How does a binder grip a surface where charged side chains crowd around greasy ones? It has to cover the nonpolar patches without stranding a charge or a polar group away from water. That is the problem at this site, a stretch of helices and loops on a LysR family transcriptional regulator from Sphingobium.

The target sequence, which may be one domain of the protein, is: MQLLHDFRPNYFGDAMRKKVPEAPNPRPPIRQFNAGWLESFLKVAETRHFTQASEALGWHRSNVKRDIMALEKWLGRVLFYDHVSLRLTDDGKIFQSDAVKMLDLLKQSRAPIRTPAK

The starting binder is a nanobody: QVQLQESGGGLVQPGGSLRLSCAASGSTISNHYMGWYRQVPGKERELVATITPDSVTYFADSARGRFTISRGNAKNTVYLQMNNLKPEDTAVYYCWSTDAFGDEEKTWGQGTQVTVSS

Here is the predicted structure of the unmutated complex.
């Protein structure tokens, strides 16, 4: 049961990558990561249509597709079963949770500074 | 435009191996998402494997660890190596392709029969 396997990341691992699979080739540097890829990915996952995602983002459909390809390459993971159905793979579901948390942290960092709860 | 032709299917005993090929013509596949679905009569097609233009791969649980997928862009061909075959792997295997920058539609091959029987 593939879905059951996907929901085992530990509590802290969801917001910060805790587990890193062993990679045979050098990973792309973190500086090459583009936060805009997260926005494209999450909108495509939500709408399941490139055109609808493009309209919602104000971003050309071809650029949304390039963002998805770049994200998959950087992660080394396939996020959608195919680009017609746009159903998330198990890796895609895990990353969707991580992507939401990453964007939330970025939003919090742009908000007025507050004393954090201990 | 792209036309796909599968080959390499056949009858094999449990524990055996087969290598399926998907030869593409009419268009190069270097910017295509490629993959394999399989279908048992009376059931819906199920994903077996996907490979991205950048050679990132995904496998369904039923295939993970036993199958590998690769692309030979110079030969305009995608391969599915199937090891440790089981009777449950008996199906018609279909190659599919989607141009990453074209219309959101799959092109399918004609299928090749794989039969795993004692």
């Amino acid at each position: 049961m593939q879905l059951l396997h996907d929901f085992r990341p530990n509590y802290f691992g969801d917001a910060m990558r805790k587990k890193v699979p062993e990679a045979p080739n050098p990973r792309p540097p973190i500086r090459q990561f583009n936060a805009g890829w997260l926005e494209s990915f999450l909108k495509v996952a939500e709408t399941r249509h490139f055109t609808q995602a493009s309209e919602a983002l104000g971003w050309h459909r071809s650029n949304v597709k390039r963002d998805i390809m770049a994200l998959e390459k950087w992660l080394g993971r396939v996020l959608f079963y195919d680009h017609v159905s746009l159903r998330l793979t198990d890796d895609g579901k895990i990353f969707q949770s991580d992507a939401v948390k990453m964007l939330d942290l970025l939003k919090q960092s742009r908000a007025p500074i507050r004393t954090p709860a201990k | 435009q792209v036309q796909l032709q599968e080959s390499g299917g056949g009858l094999v005993q449990p524990g055996g191996s087969l290598r399926l090929s998907c030869a593409a013509s009419g268009s190069t596949i270097s910017n295509h998402y490629m993959g394999w679905y399989r279908q048992v009569p009376g059931k819906e097609r199920e994903l077996v494997a996907t490979i991205t233009p950048d050679s990132v791969t995904y496998f369904a649980d039923s295939a993970r660890g036993r199958f590998t997928i690769s692309r030979g862009n110079a030969k305009n061909t995608v391969y599915l190596q199937m090891n440790n075959l089981k009777p449950e792997d008996t199906a018609v295997y279909y190659c599919w392709s989607t141009d990453a920058f074209g219309d959101e539609e799959k092109t399918w091959g004609q299928g090749t029969q794989v039969t795993v029987s004692s």

Numbering runs sequentially along each chain, without an antibody scheme. Every structure and outcome here is computed, and none has been checked by experiment. Each step makes one replacement in the reference, the best design so far.

Q: The binder's D54, in CDR2, forms a salt bridge with the target's K73. What happens with D to E at position 54?

A: The replacement is predicted to impair binding severely, and no reliable complex emerges. The charge is unchanged, so the extra methylene probably spoils the fit.

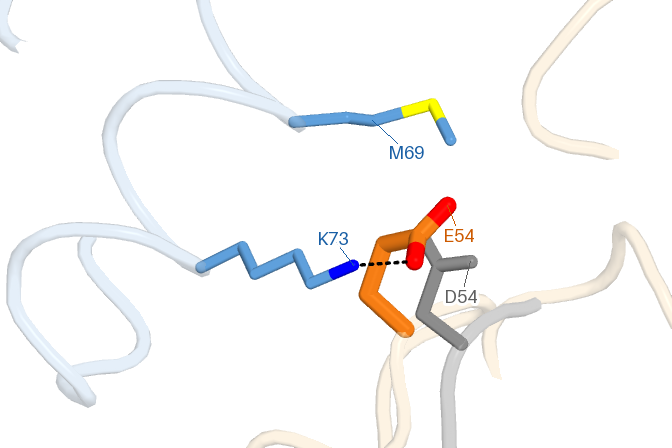
D to E at position 54 near M69 and K73, with the old side chain gray, the new one orange and target residues blue. In every panel, a dashed line is a polar contact in that particular model; the discussion ignores those that don't recur across predictions.

Q: In CDR1, Y33 lies against the target's M69, E72 and H83, hydrogen bonding to the latter two. What about Y to Q at position 33?

A: It ranks far worse, and its placement is uncertain. Glutamine can hydrogen bond, but likely cannot substitute for a rigid ring holding a hydroxyl in position.

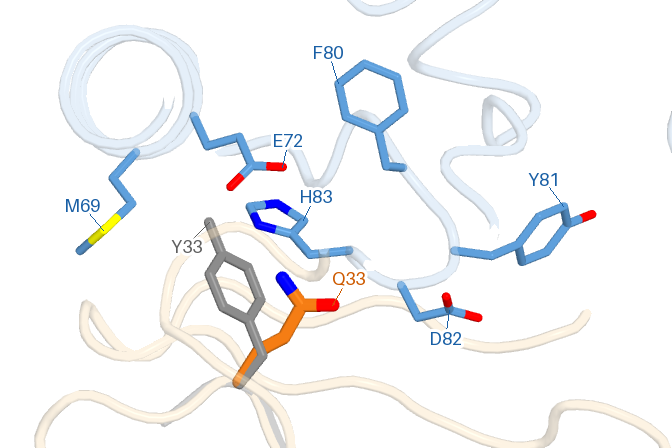
Y to Q at position 33, overlaid on the earlier pose, near the target's E72 and H83.

Q: F101, in CDR3, rests against the target's R66 and M69. How does F to P at position 101 fare?

A: It comes out behind in the prediction. Proline meets the target's F50 and I68 instead, and the binder loses G102's backbone hydrogen bond to K65, along with the V56 contact with V78 and the E104 contact with F50. Proline's constrained backbone may reshape the loop.

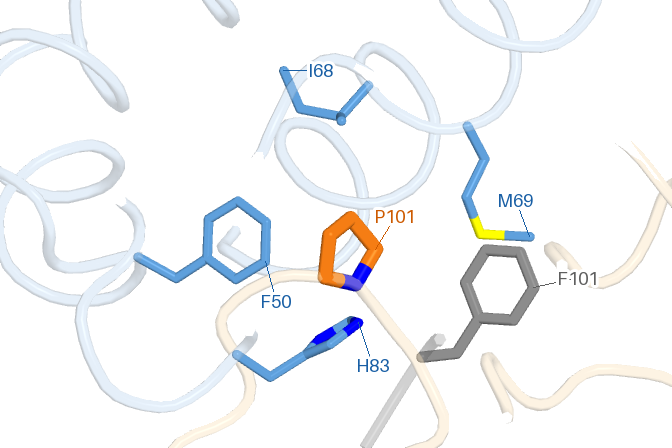
F to P at position 101, with the old binder overlaid on the new pose, near the target's F50, I68 and M69.

Q: T57, in CDR2, only grazes the target's V78. What follows from T to F at position 57?

A: This is expected to enhance affinity, and the design becomes the reference. Phenylalanine also just brushes V78, so the contacts do not explain the gain.

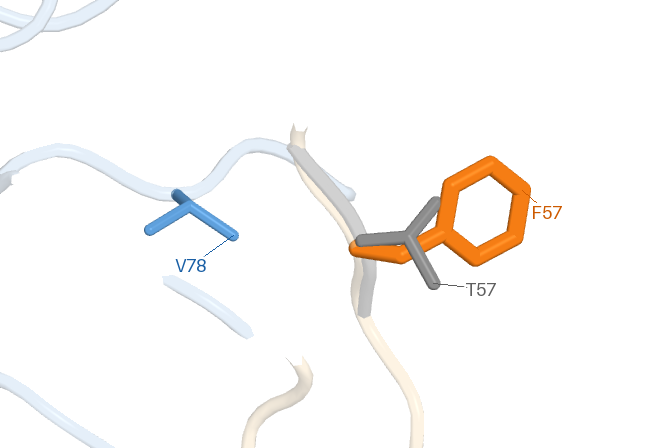
T to F at position 57 beside the target's V78.

Q: Back at F101, against the target's R66 and M69, what does F to L at position 101 do?

A: It is predicted to be neutral, so phenylalanine stays. Leucine keeps R66 and lets go of M69, suggesting that an aromatic ring is optional here.

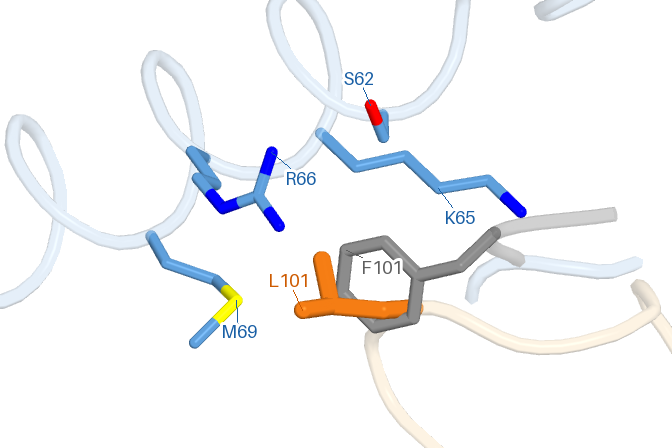
F to L at position 101 near the target's R66 and M69.

Q: And F to Y at position 101, which adds a hydroxyl to the ring touching R66 and M69?

A: The prediction ranks it worse. Tyrosine keeps M69 but loses R66. Proline loses R66 too while leucine retains it, so that contact may be the more valuable one.

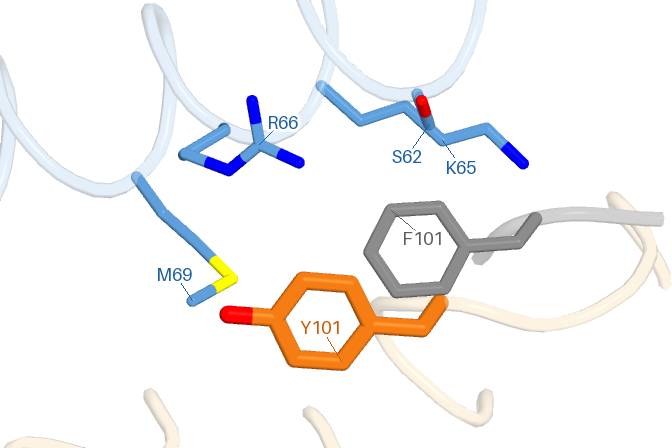
F to Y at position 101 near the target's R66 and M69.

Q: E104, in CDR3, forms salt bridges with the target's R61 and K65 and leans on F50 and K65. What comes of E to D at position 104?

A: Predicted binding is about the same, and glutamate remains. Aspartate gives up the packing but holds both salt bridges, so charge seems to matter more than length.

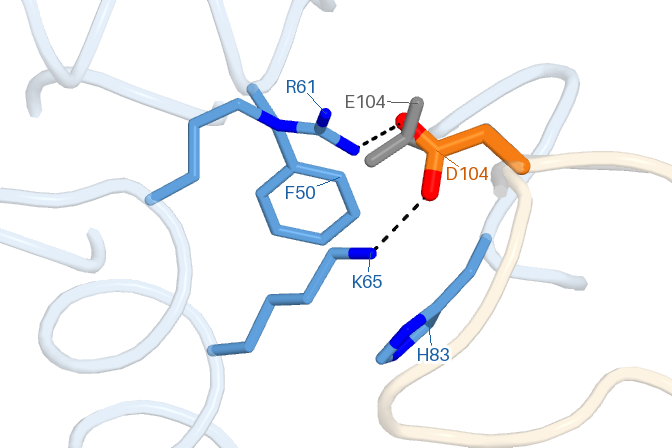
E to D at position 104 near the target's F50, R61 and K65.

Q: V56, in CDR2, sits against the target's loop residues G76, R77 and V78. How does V to D at position 56 compare?

A: It is predicted to be strongly deleterious, with no dependable binding arrangement. Despite the nearby arginine, pressing a carboxylate into a valine's place probably costs too much lost hydration.

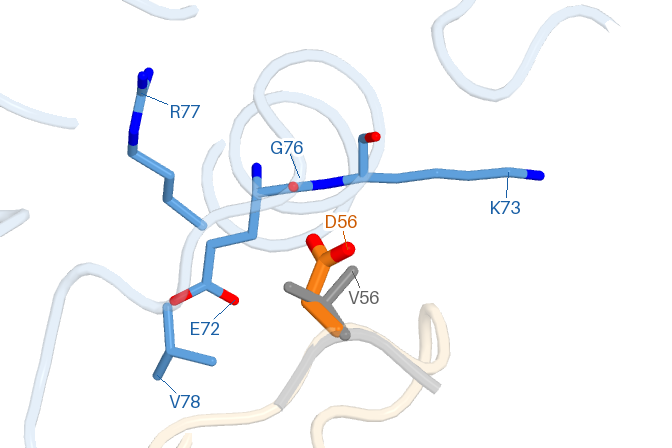
V to D at position 56, overlaid on the earlier pose, near the target's G76, R77 and V78.

Q: What if the valine against G76, R77 and V78 becomes aromatic, with V to Y at position 56?

A: This falls far behind in the prediction, again without a trustworthy pose. Taken with aspartate, it suggests a snug spot for something small and nonpolar.

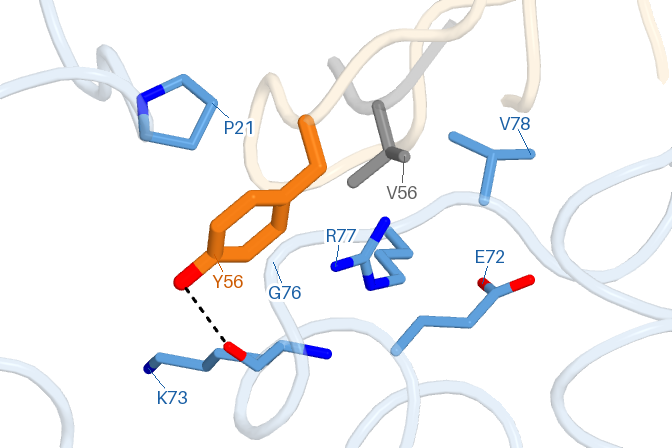
V to Y at position 56 near the target's G76, R77 and V78.

Q: In the current reference, Y33 touches the target's E72 and H83 and hydrogen bonds to E72. What about Y to S at position 33?

A: Affinity is expected to drop sharply, and the binder finds no convincing position. Serine's hydroxyl is probably too close to the backbone to reach E72, with no ring to fill the gap.

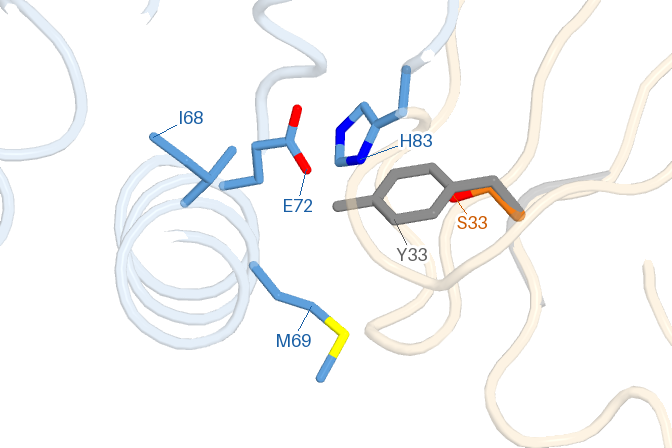
Y to S at position 33, overlaid on the earlier pose, near the target's E72 and H83.

Q: Y58, in CDR2, covers the target's V78, Y81 and T89. What is the effect of Y to A at position 58?

A: The ranking hardly moves, and tyrosine is kept. Alanine touches only V78, so the ring's other contacts apparently contribute little.

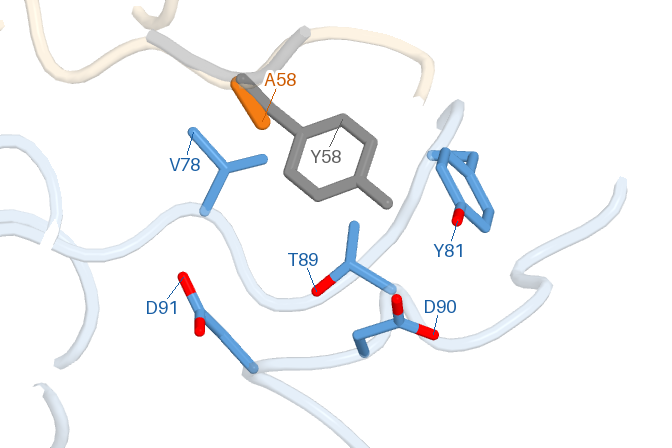
Y to A at position 58 near the target's V78, Y81 and T89.

Q: K106, in CDR3, lies against the target's D82 and forms a salt bridge with it. Where does K to G at position 106 land?

A: It is predicted to impair binding. Glycine only skims the target's V84, and the binder's E104 loses both salt bridges. New contacts from T98 to the target's H83 and from D103 to R61 evidently do not compensate. Removing the side chain may loosen the loop.

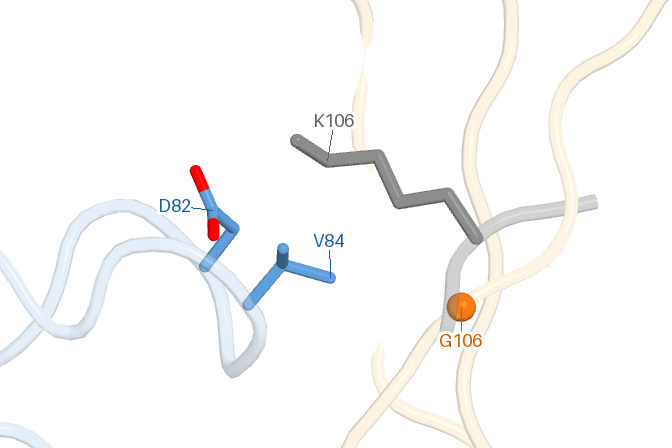
K to G at position 106 near the target's D82 and V84.

Q: Returning to the ring over V78, Y81 and T89, what happens with Y to R at position 58?

A: It ranks much worse. Arginine still touches V78 and T89, but the binder's T50 loses its hydrogen bond to the backbone of the target's Y81. Relief of the like-charge pairing between binder D61 and target D90 does not offset this. Since alanine is tolerated, the long charged chain is likely disruptive in itself.

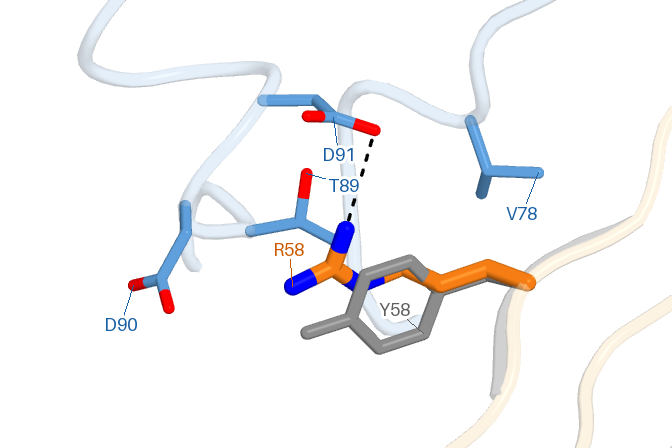
Y to R at position 58, with the old binder overlaid on the new pose, near the target's V78, T89 and D90.

Q: Consider Y33 again, against the target's E72 and H83. What does Y to E at position 33 bring?

A: The replacement is expected to reduce affinity greatly, and the complex is no longer modelled with confidence. Beyond removing the ring, it probably sets one negative charge against another at E72.

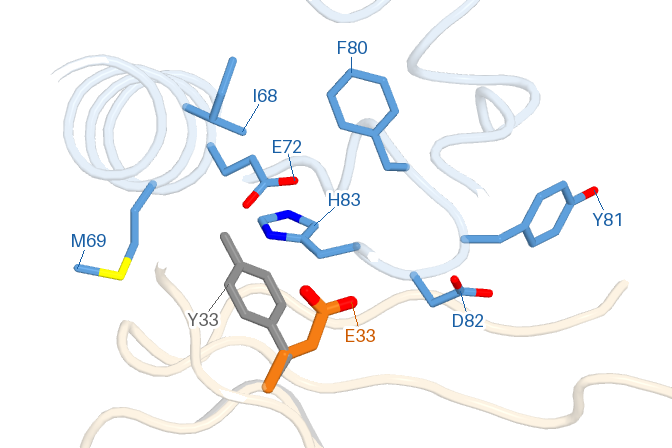
Y to E at position 33, overlaid on the earlier pose, near the target's E72 and H83.

Q: How about another aromatic facing E72 and H83, with Y to W at position 33?

A: Tryptophan comes out far behind in the prediction, with no settled pose. Aromatic character alone seems insufficient, as the indole is bulkier and puts its hydrogen bond donor elsewhere.

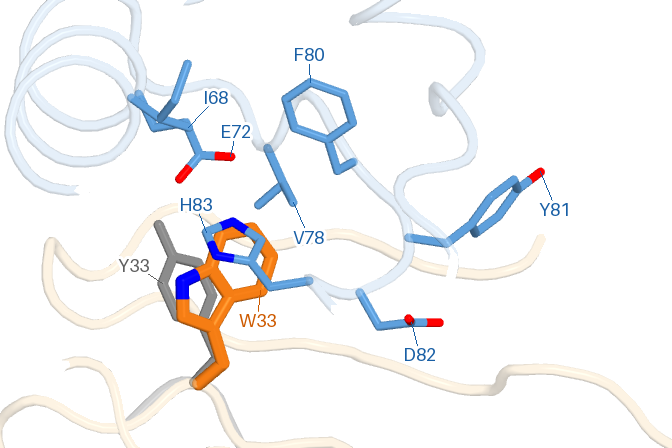
Y to W at position 33, overlaid on the earlier pose, near the target's E72 and H83.

Q: T50, in CDR2, hydrogen bonds to the backbone of the target's Y81. What results from T to S at position 50?

A: A large loss of affinity is predicted, and no credible complex forms. Serine retains the hydroxyl, so threonine's methyl may be needed to orient it or to fill space.

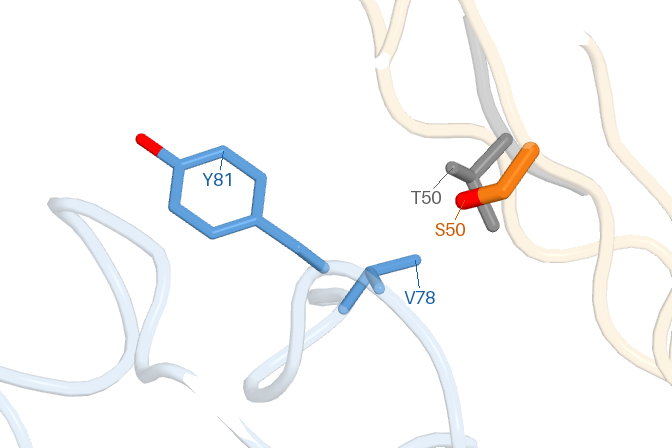
T to S at position 50 near the target's V78 and Y81.

Q: Where tyrosine meets E72 and H83, what is the result of Y to D at position 33?

A: It ranks far worse and cannot be placed reliably. Like the other replacements here, it lacks tyrosine's pairing of ring and outward hydroxyl, and its charge may also repel E72.

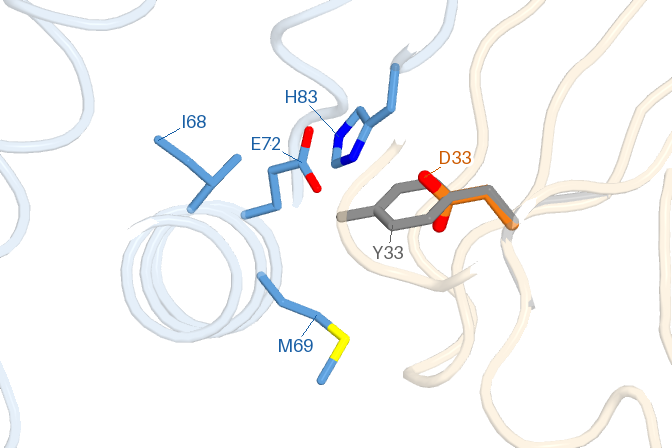
Y to D at position 33, overlaid on the earlier pose, near the target's E72 and H83.

Q: K106 still makes its salt bridge with the target's D82. What about K to L at position 106?

A: This is predicted to be strongly beneficial and becomes the reference. Leucine lies against both D82 and V84. The binder's T50 and T52 gain contact with V78, while Y58 leaves Y81. An exposed salt bridge often yields little, because its partners are already well hydrated, so nonpolar cover of V84 is plausibly worth more.

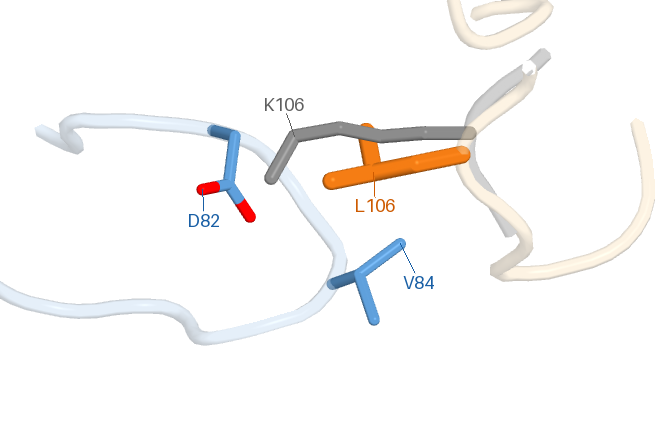
K to L at position 106 near the target's D82 and V84.

Q: With leucine now against D82 and V84, how does L to Q at position 106 fare?

A: It comes out behind in the prediction, so leucine stays. Glutamine keeps V84 but loses D82. Merely reaching V84 appears insufficient, and a compact hydrophobic side chain probably fits both neighbors better.

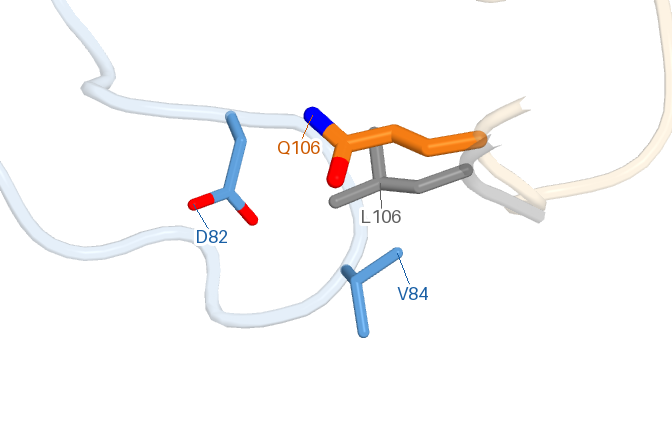
L to Q at position 106 near the target's D82 and V84.

The best design overall carries T to F at position 57 and K to L at position 106. It ranks far better than the start, with a confidently predicted interface.

Its sequence is: QVQLQESGGGLVQPGGSLRLSCAASGSTISNHYMGWYRQVPGKERELVATITPDSVFYFADSARGRFTISRGNAKNTVYLQMNNLKPEDTAVYYCWSTDAFGDEELTWGQGTQVTVSS

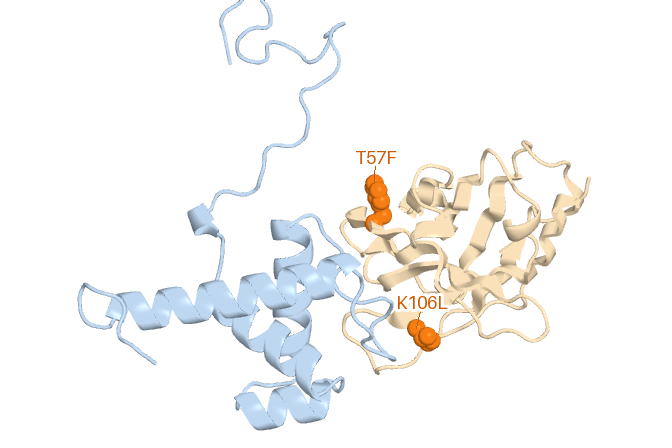
The final complex, with the target pale blue, the binder pale orange and the side chains that differ from the start as orange spheres.

The predictions favor a closely fitted core in CDR1 and CDR2: tyrosine at binder position 33 against the target's E72 and H83, threonine at 50 bonding to the Y81 backbone, aspartate at 54 paired with K73, and small, nonpolar valine at 56 against G76 to V78. Even conservative replacements at 50 and 54 are strongly disfavored. Phenylalanine is preferred to threonine at 57, for unclear reasons.

In CDR3, they favor phenylalanine or leucine at 101 against the target's R66, either acidic residue at 104 facing R61 and K65, and leucine at 106 over D82 and V84. They argue against replacing Y33, against charge or bulk at 56, arginine at the otherwise trimmable 58, proline or tyrosine at 101, and glycine or a polar side chain at 106.